The surface this nanobody covered on CutA, a bacterial divalent-cation tolerance protein, ran from a patch of helices, across a loop with exposed backbone and glutamates, to strands carrying a tyrosine, a tryptophan and more acidic side chains.

Target sequence: MTVAAADVRIVLSTAGSREEAERIAHTLVEERLAACVNLAPGLTSIYRWQEKIESAEEVLLLIKTSARHLENLEAALKRLHSYEVPELLILRVESGSREYLDWLAGCLRPGI

Starting nanobody: QVQLQESGGGLVQAGGSLRLSCAASGSSISGLTAGWYRQAPGKQRELVAAIKTDGSAVYANSVKGRFTISRDNAANTVYLQMNSLKPEDTAVYYCNVGDGFAHSDAGSYWGQGTQVTVSS

In silico complex, binder last:
Amino acid sequence: MTVAAADVRIVLSTAGSREEAERIAHTLVEERLAACVNLAPGLTSIYRWQEKIESAEEVLLLIKTSARHLENLEAALKRLHSYEVPELLILRVESGSREYLDWLAGCLRPGI
Amino acid sequence: QVQLQESGGGLVQAGGSLRLSCAASGSSISGLTAGWYRQAPGKQRELVAAIKTDGSAVYANSVKGRFTISRDNAANTVYLQMNSLKPEDTAVYYCNVGDGFAHSDAGSYWGQGTQVTVSS
Repeated sequence: MTVAAADVRIVLSTAGSREEAERIAHTLVEERLAACVNLAPGLTSIYRWQEKIESAEEVLLLIKTSARHLENLEAALKRLHSYEVPELLILRVESGSREYLDWLAGCLRPGI
Repeated sequence: QVQLQESGGGLVQAGGSLRLSCAASGSSISGLTAGWYRQAPGKQRELVAAIKTDGSAVYANSVKGRFTISRDNAANTVYLQMNSLKPEDTAVYYCNVGDGFAHSDAGSYWGQGTQVTVSS
């Protein structure tokens, strides 16, 4: 299957531990909602919360998927994540190698 | 303004059960995500289970099927039923409540912890 880069999405999310990030990532790939999830530990998140600047140690999830899978991906993230409202930011992909994009498309749930 | 007090820890033989309680005072926790974390000596604190405001729960893979988190909003209390305990479950268990918004620890409240020791 050939997919244009414009159909590909990178979804950013975070988790409070490696164990949780791995559990989420494994499930997203098993359910074919993501072709790949990269986990980047060592993330220090600094944010304003209720008028205070706070920090937390987190793991970044970099999720490779397609536009047509986003609705199901969001639902799965909310189901799997311990956060009430997890981070979910969606990036378009400007370009990528054809072989990689073909592989990505082949990993995802068919019929979507 | 929320204070949390854990109870129910102790020494138990492998295969046994314990029920942890986390009583909240000061304010209602019904609108907050609640969770149990644990920390073994020399390890980082890890999530064991969380229960969200809609009643859905998530579990660490290491405890799934053995532990059950629940809450009683009328009693302002969160529970962790721990069955089929293993020596690997030995840790200090901490109760946590918070808004559960991105970055998890924002505005959250922690208990003092209760020791669980599982002997082989």

Numbering runs sequentially along each chain and follows no antibody scheme. All structures and binding effects here were computed, not measured, and may be mistaken.

The first candidate changed Asp99 to Asn and Phe101 to Thr in the binder's CDR3. Asp99 had touched target Trp49 and hydrogen-bonded to Gln50, while Phe101 lay against target Trp49 and Val85. The pair was predicted to be neutral, so the starting design remained the incumbent, the best design so far and the base for new changes. Asn99 kept only the tryptophan contact, Thr101 grazed the surface, and binder Asp105 picked up target Tyr83, perhaps offsetting the losses.

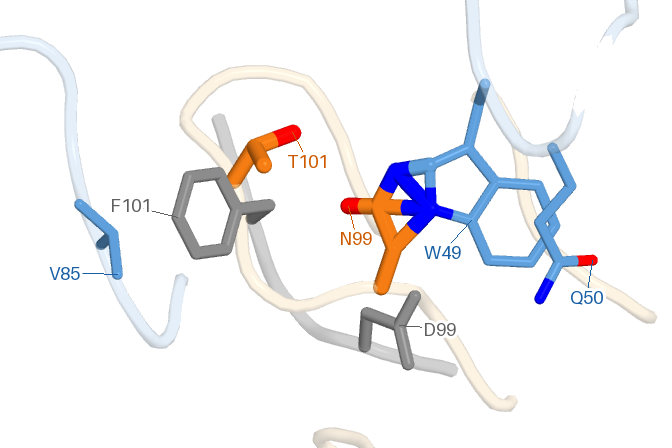
Asp99 to Asn and Phe101 to Thr near target Trp49, Gln50 and Val85, with old side chains gray, new ones orange and target residues blue. Here and below, any dashes link polar atoms that lie close in one sampled model; the discussion ignores those that don't recur across predictions.

Farther along CDR3, Ala106 to Tyr came with Gly107 to Tyr. The alanine had rested on target Tyr47, and the glycine had only brushed target Trp49 and Glu54. This candidate was predicted to bind worse. It could not be placed reliably on CutA, possibly because the rings needed more room than the small residues they replaced.

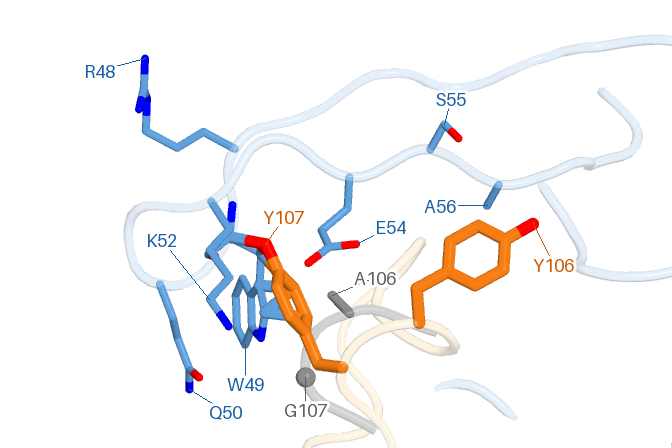
Ala106 to Tyr and Gly107 to Tyr, with target residues including Trp49, Gln50 and Glu54.

Thr53 to Tyr in CDR2 was paired with Ala102 to Phe in CDR3. Thr53 had held target Glu84 through packing and both side-chain and backbone hydrogen bonds, and Ala102 had bonded backbone to backbone with target Val85. The changes were predicted to be harmful, and no dependable pose emerged. Tyrosine probably could not reproduce threonine's short-range hydrogen bonding, although either ring might have been responsible.

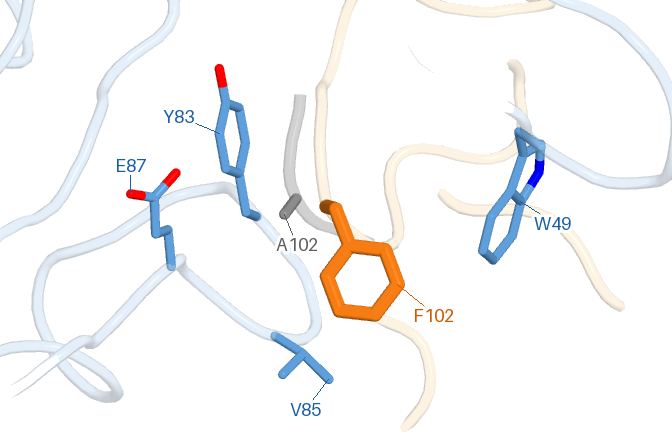
Ala102 to Phe among target Trp49, Tyr83, Val85 and Glu87.

Next came Tyr59 to Arg and Gly100 to Leu. Both old residues had hydrogen-bonded through their backbones, Tyr59 to target Arg23 and Gly100 to the main chain of target Glu84 and Val85. The result was expected to be a weaker binder. Its placement was uncertain, so charge repulsion at position 59 and a poor fit for leucine remained guesses.

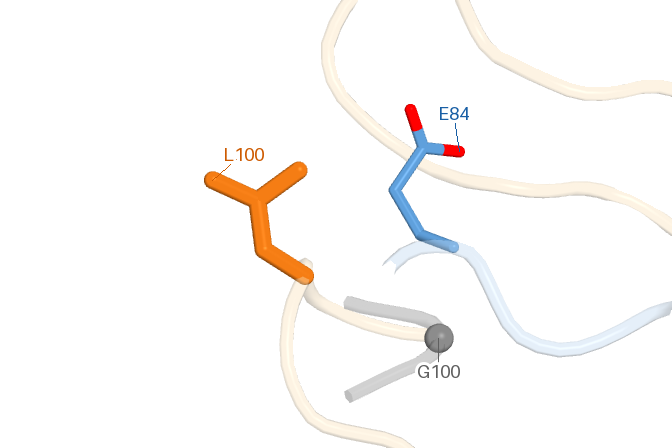
Gly100 to Leu beside target Glu84, with the candidate laid onto the incumbent's pose.

Another candidate combined Gly100 to Arg with Ala102 to Pro, changing the residues that paired with the target backbone at Glu84 and Val85. It was predicted to be harmless but no improvement, and the incumbent stayed. Arg100 kept the bond to target Glu84 and leaned on Tyr83, while Pro102 sat against target Val85 and Glu87. The backbone bonds to Val85 disappeared (proline has no amide hydrogen to donate), so new packing may have balanced lost hydrogen bonding.

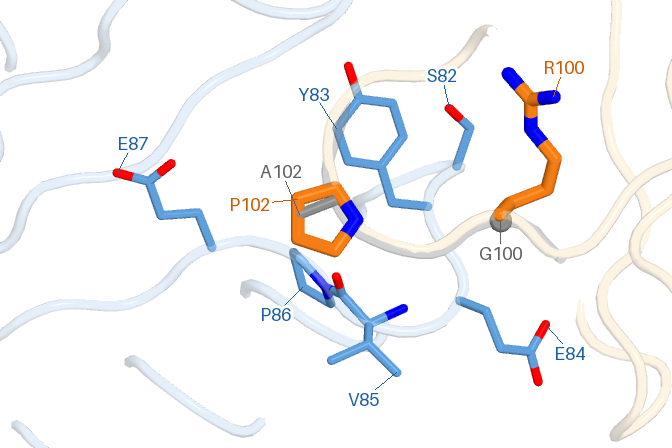
Gly100 to Arg and Ala102 to Pro along the target loop from Ser82 to Glu87.

Thr53 to Glu and Ser104 to Asp replaced a hydrogen-bonding partner of target Glu84 and a serine lying against target Tyr83. Together they were predicted to be strongly deleterious. There was no trustworthy pose to inspect, but added negative charge would plausibly be repelled by this glutamate-rich surface.

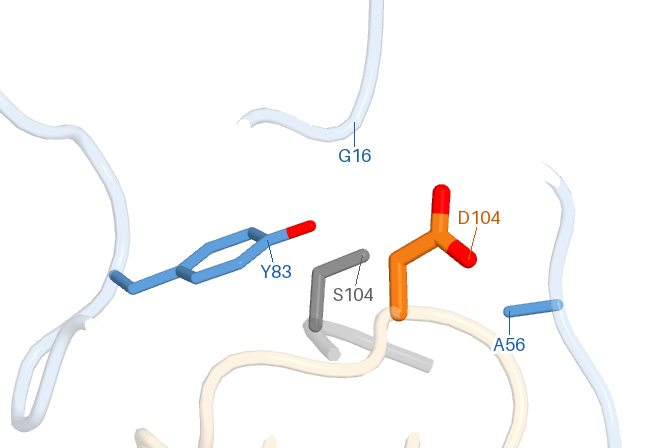
Ser104 to Asp near target Gly16, Ala56 and Tyr83.

Ala106 to Tyr then returned alongside Gly107 to Ile, again replacing the alanine on target Tyr47 and the glycine skimming target Trp49 and Glu54. This version was predicted to bind far worse and had no settled position. Crowding was again plausible, although the shared Tyr106 left the role of position 107 unresolved.

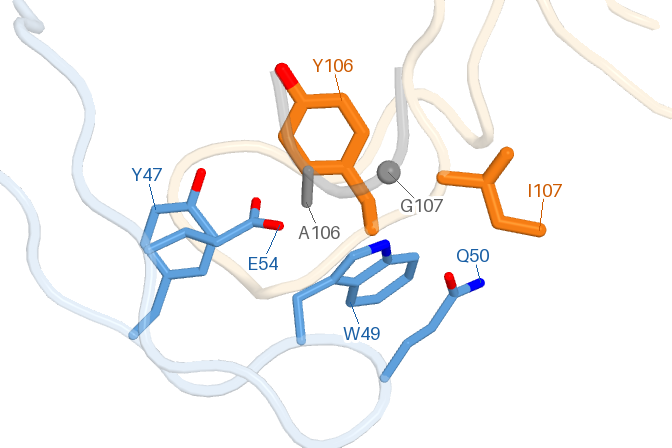
Ala106 to Tyr and Gly107 to Ile overlaid on the incumbent's pose, near target Tyr47, Trp49, Gln50 and Glu54.

Ser104 to Arg was tried with Asp105 to Lys. The serine had contacted target Tyr83, while the aspartate had made only glancing contact with target Tyr47, Glu54 and Ala56. The pair was predicted to be beneficial, and this candidate became the incumbent. Arg104 lay against target Tyr47 and Trp49 and formed a salt bridge with Glu54, and Lys105 met target Gly16 and Ala56. Nearby, binder Ala102 gained contact with target Pro86, and binder His103 reached target Glu87 and hydrogen-bonded to Thr14. Arginine probably suited the site because its flat, charged end can engage both aromatic rings and carboxylates, though reversing the charge at 105 may also have helped.

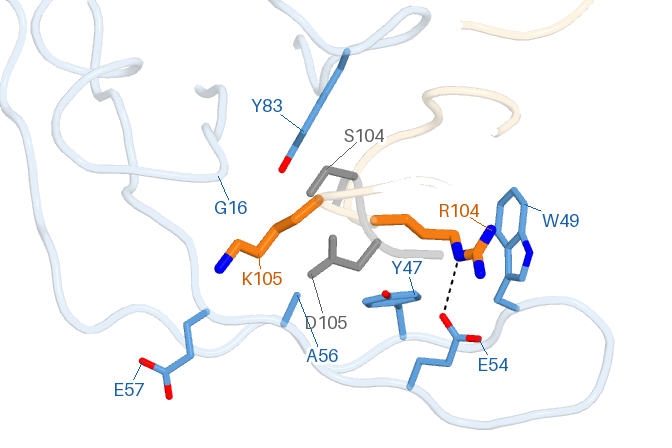
Ser104 to Arg and Asp105 to Lys, with target residues including Gly16, Tyr47, Trp49, Glu54 and Ala56.

On that background, Thr53 to Ala and Phe101 to Pro replaced the hydroxyl bonded to target Glu84 and the ring against target Trp49 and Val85. The candidate was expected to be a much weaker binder. No reliable complex was obtained, and either the missing hydroxyl or proline's constraint on CDR3 could have been the cause.

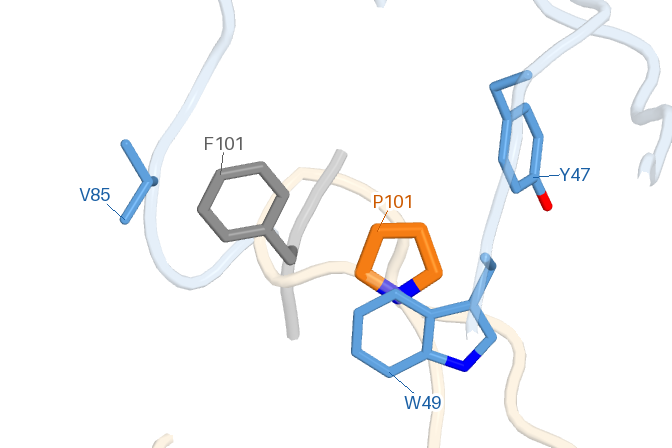
Phe101 to Pro beside target Tyr47, Trp49 and Val85.

Asp99 to Glu and Phe101 to Asn both altered residues touching target Trp49, with the phenylalanine also covering target Val85. These changes were predicted to be deleterious. Both new side chains still met the tryptophan, and Glu99 hydrogen-bonded to target Gln50, but Asn101 did not reach Val85. Binder Gly100 also lost its backbone bonds, and binder Ala102 came away from target Tyr83. Since the earlier pair containing Thr101 had been tolerated, the disturbed backbone pairing seemed a better explanation than loss of the ring alone.

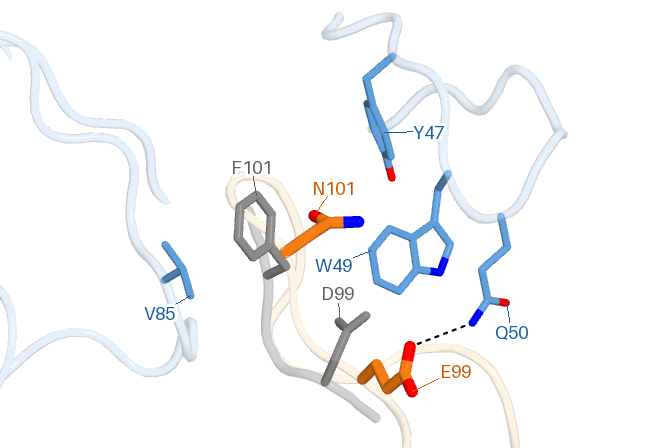
Asp99 to Glu and Phe101 to Asn with target Tyr47, Trp49, Gln50 and Val85.

In CDR1, Thr33 had hydrogen-bonded to target Glu84. Thr33 to Asp was combined with Phe101 to Tyr, at the contact with target Trp49 and Val85, and the combination was predicted to be very harmful. The pose was too uncertain to read. A carboxylate beside Glu84 was a likely liability, but the tyrosine could not be cleared of blame.

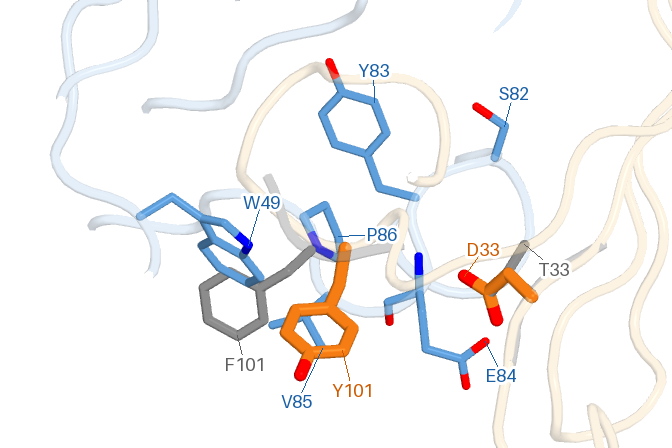
Thr33 to Asp and Phe101 to Tyr laid onto the incumbent's pose, with target Trp49 and Ser82 through Pro86.

Phe101 to Pro was then made alone, removing the ring from target Trp49 and Val85. It was predicted to bind much worse. Proline contacted target Tyr47 and Trp49, and binder Lys52 and Asp99 even gained hydrogen bonds. However, Gly100 again lost its pairing with target Glu84 and Val85, and Ala102 lost target Tyr83. Proline probably reshaped the loop in a way that new contacts elsewhere could not repay.

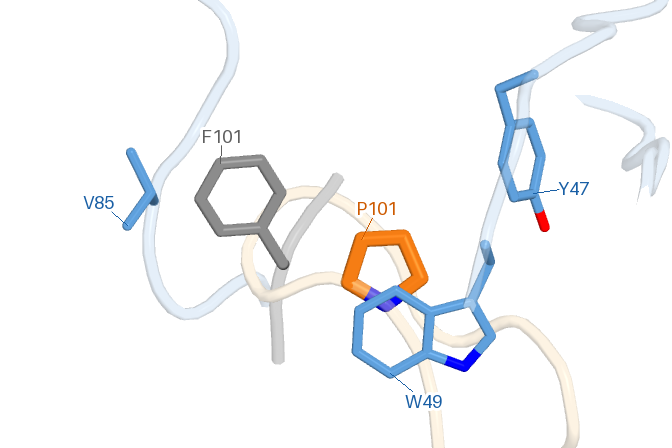
The single change Phe101 to Pro, with target Tyr47, Trp49 and Val85.

Thr33 to Phe and Val58 to Ile changed a hydrogen-bond donor to target Glu84 and a CDR2 residue resting on target Ser82. A far weaker binder was expected from this pair, and its position on CutA was unresolved. Putting a large nonpolar ring beside the glutamate seemed the likelier problem, although neither change was tested separately.

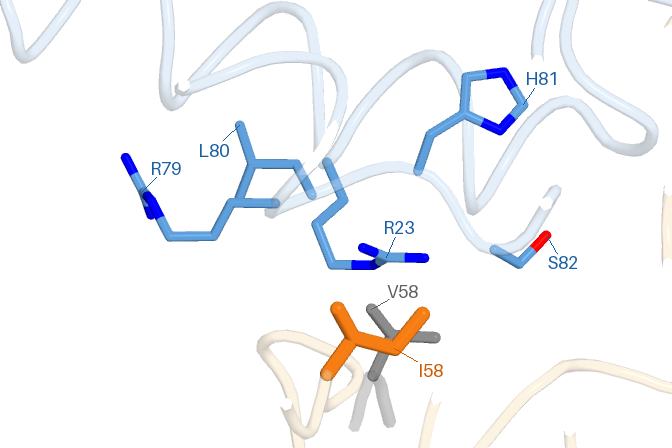
Val58 to Ile near target Arg23 and Arg79 through Ser82.

Ser56 to Asn changed a CDR2 residue that had no consistent contact with CutA. It was predicted to be helpful and was carried into the incumbent. Asn56 hydrogen-bonded to the backbone of target Arg79, suggesting that the longer amide side chain bridged a gap that serine could not.

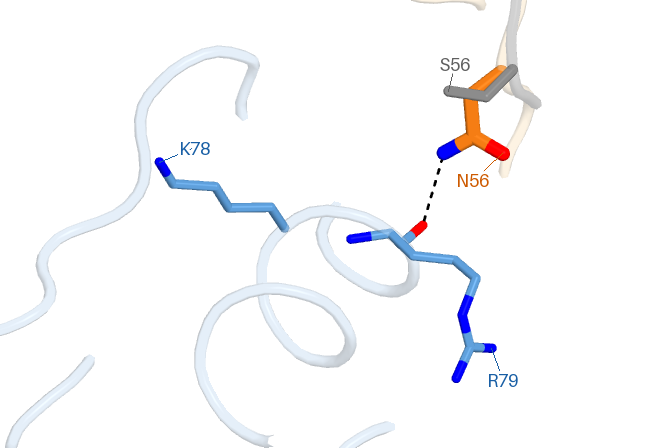
Ser56 to Asn beside target Lys78 and Arg79.

Arg104 to Ala and Lys105 to Gly followed. The arginine had engaged target Tyr47, Trp49 and Glu54, while the lysine touched target Gly16 and Ala56 and by now hydrogen-bonded to the backbones of Gly16 and Glu57. The candidate was predicted to bind worse. Ala104 retained the aromatic contacts without the salt bridge, and Gly105 hardly reached the target. Binder Ala102 also lost packing, although binder Asp99 and His103 gained hydrogen bonds. Both charge and reach had probably mattered.

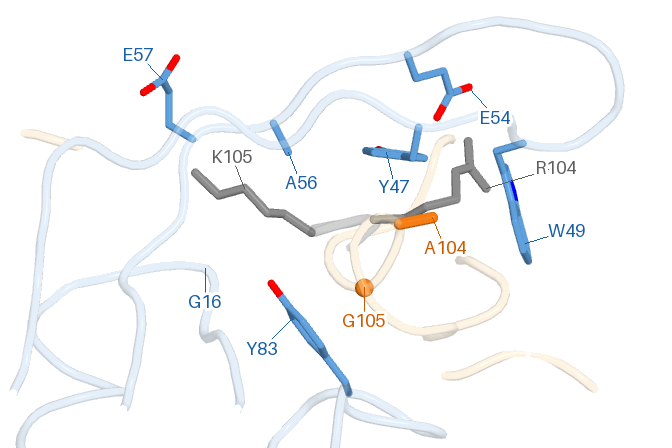
Arg104 to Ala and Lys105 to Gly, with target residues including Gly16, Tyr47, Trp49, Glu54 and Glu57.

Thr33 to Ser was paired with Gly100 to Arg. Thr33 had hydrogen-bonded to target Glu84, and Gly100 to the backbone of target Glu84 and Val85. Expected to be a stronger binder, this candidate took over as incumbent. Ser33 preserved its hydrogen bond. Arg100 kept the backbone bond to target Glu84, gave up the one to Val85, lay against Tyr83 and bonded to the backbone of Ser82. Binder Lys105 also reached target Tyr83, while Ala102 lost its packing on the target loop. Arginine's added contacts offered a plausible reason, but its earlier pairing with Pro102 had been neutral, and neither change here was isolated.

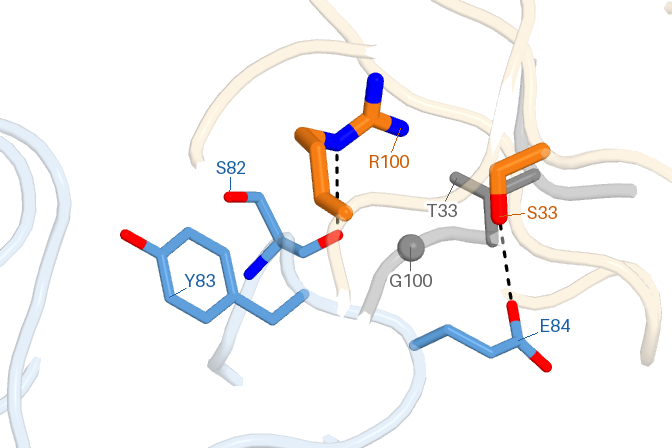
Thr33 to Ser and Gly100 to Arg near target Ser82, Tyr83 and Glu84.

Arg104 to Ser restored the starting residue where arginine had spanned target Tyr47, Trp49 and Glu54. This change was predicted to be severely deleterious. Serine made only faint contacts, and neighboring Lys105 slipped off target Ala56 and Tyr83. Because it was made alone, the change showed that Arg104 mattered in its own right, probably by both gripping the strands and positioning its neighbor.

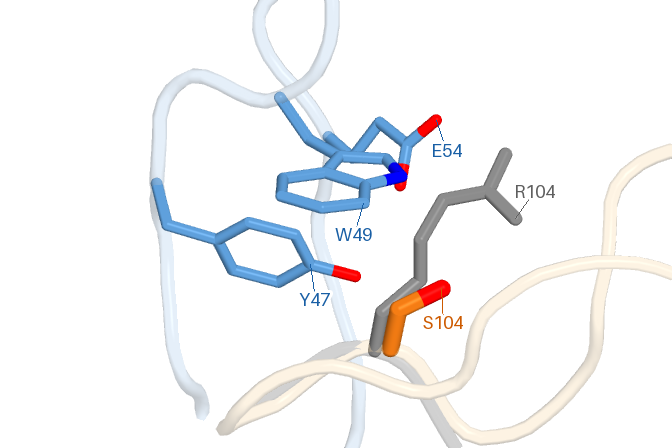
Arg104 to Ser with target Tyr47, Trp49 and Glu54.

Arg100 to Tyr came with His103 to Tyr. Arg100 had contacted target Ser82 through Glu84. His103 had nestled against target Ser45, Tyr47, Glu58 and Glu87, hydrogen-bonding to those glutamates and to Thr14. The pair was predicted to bind far worse, leaving the incumbent in place. No convincing pose was found. Tyrosine may have been too large for the histidine's polar niche, though losing the arginine could also have contributed.

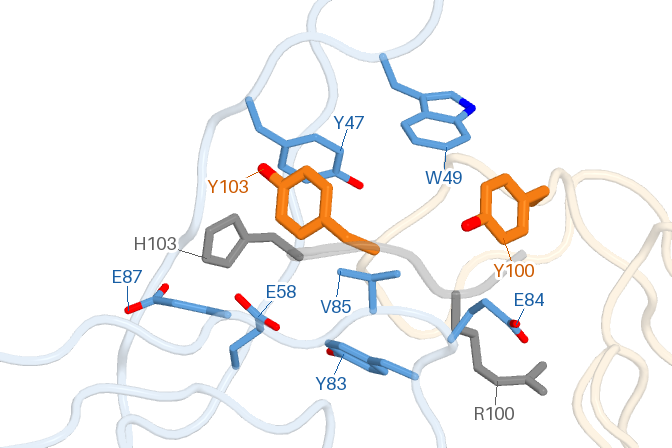
Arg100 to Tyr and His103 to Tyr overlaid on the incumbent's pose, with target residues including Tyr47, Glu58, Tyr83, Glu84 and Glu87.

The best design overall carried Thr33 to Ser, Ser56 to Asn, Gly100 to Arg, Ser104 to Arg and Asp105 to Lys. It was predicted to bind far better than the starting nanobody, with a confidently modelled interface.

Its sequence: QVQLQESGGGLVQAGGSLRLSCAASGSSISGLSAGWYRQAPGKQRELVAAIKTDGNAVYANSVKGRFTISRDNAANTVYLQMNSLKPEDTAVYYCNVGDRFAHRKAGSYWGQGTQVTVSS

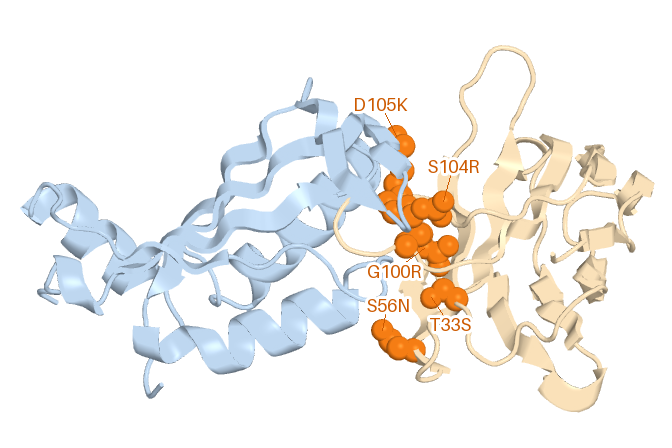
The whole final complex, with CutA pale blue, the nanobody pale orange and side chains that differ from the start as orange spheres.

For this face of CutA, the predictions favored a CDR3 with long, positively charged side chains. The clearest case was Arg104, against target Tyr47, Trp49 and Glu54. Lys105 and Arg100 fitted the same pattern, though each was only ever changed as part of a pair. Between them, the best design kept Phe101 on target Trp49 and Val85, His103 among the target's glutamates, and the backbones of positions 100 and 102 paired with the target loop. Outside CDR3, the favored arrangement had small hydroxyl side chains at 33 and 53 holding target Glu84, with binder Lys52 and Asn56 bonding to target backbone nearby.

The predictions argued most directly against proline at 101 and serine in place of Arg104. With less certainty, because the changes came in pairs, they also argued against acidic residues at 33, 53 or 104, removing the hydroxyls around target Glu84, and adding bulk at 103, 106 or 107.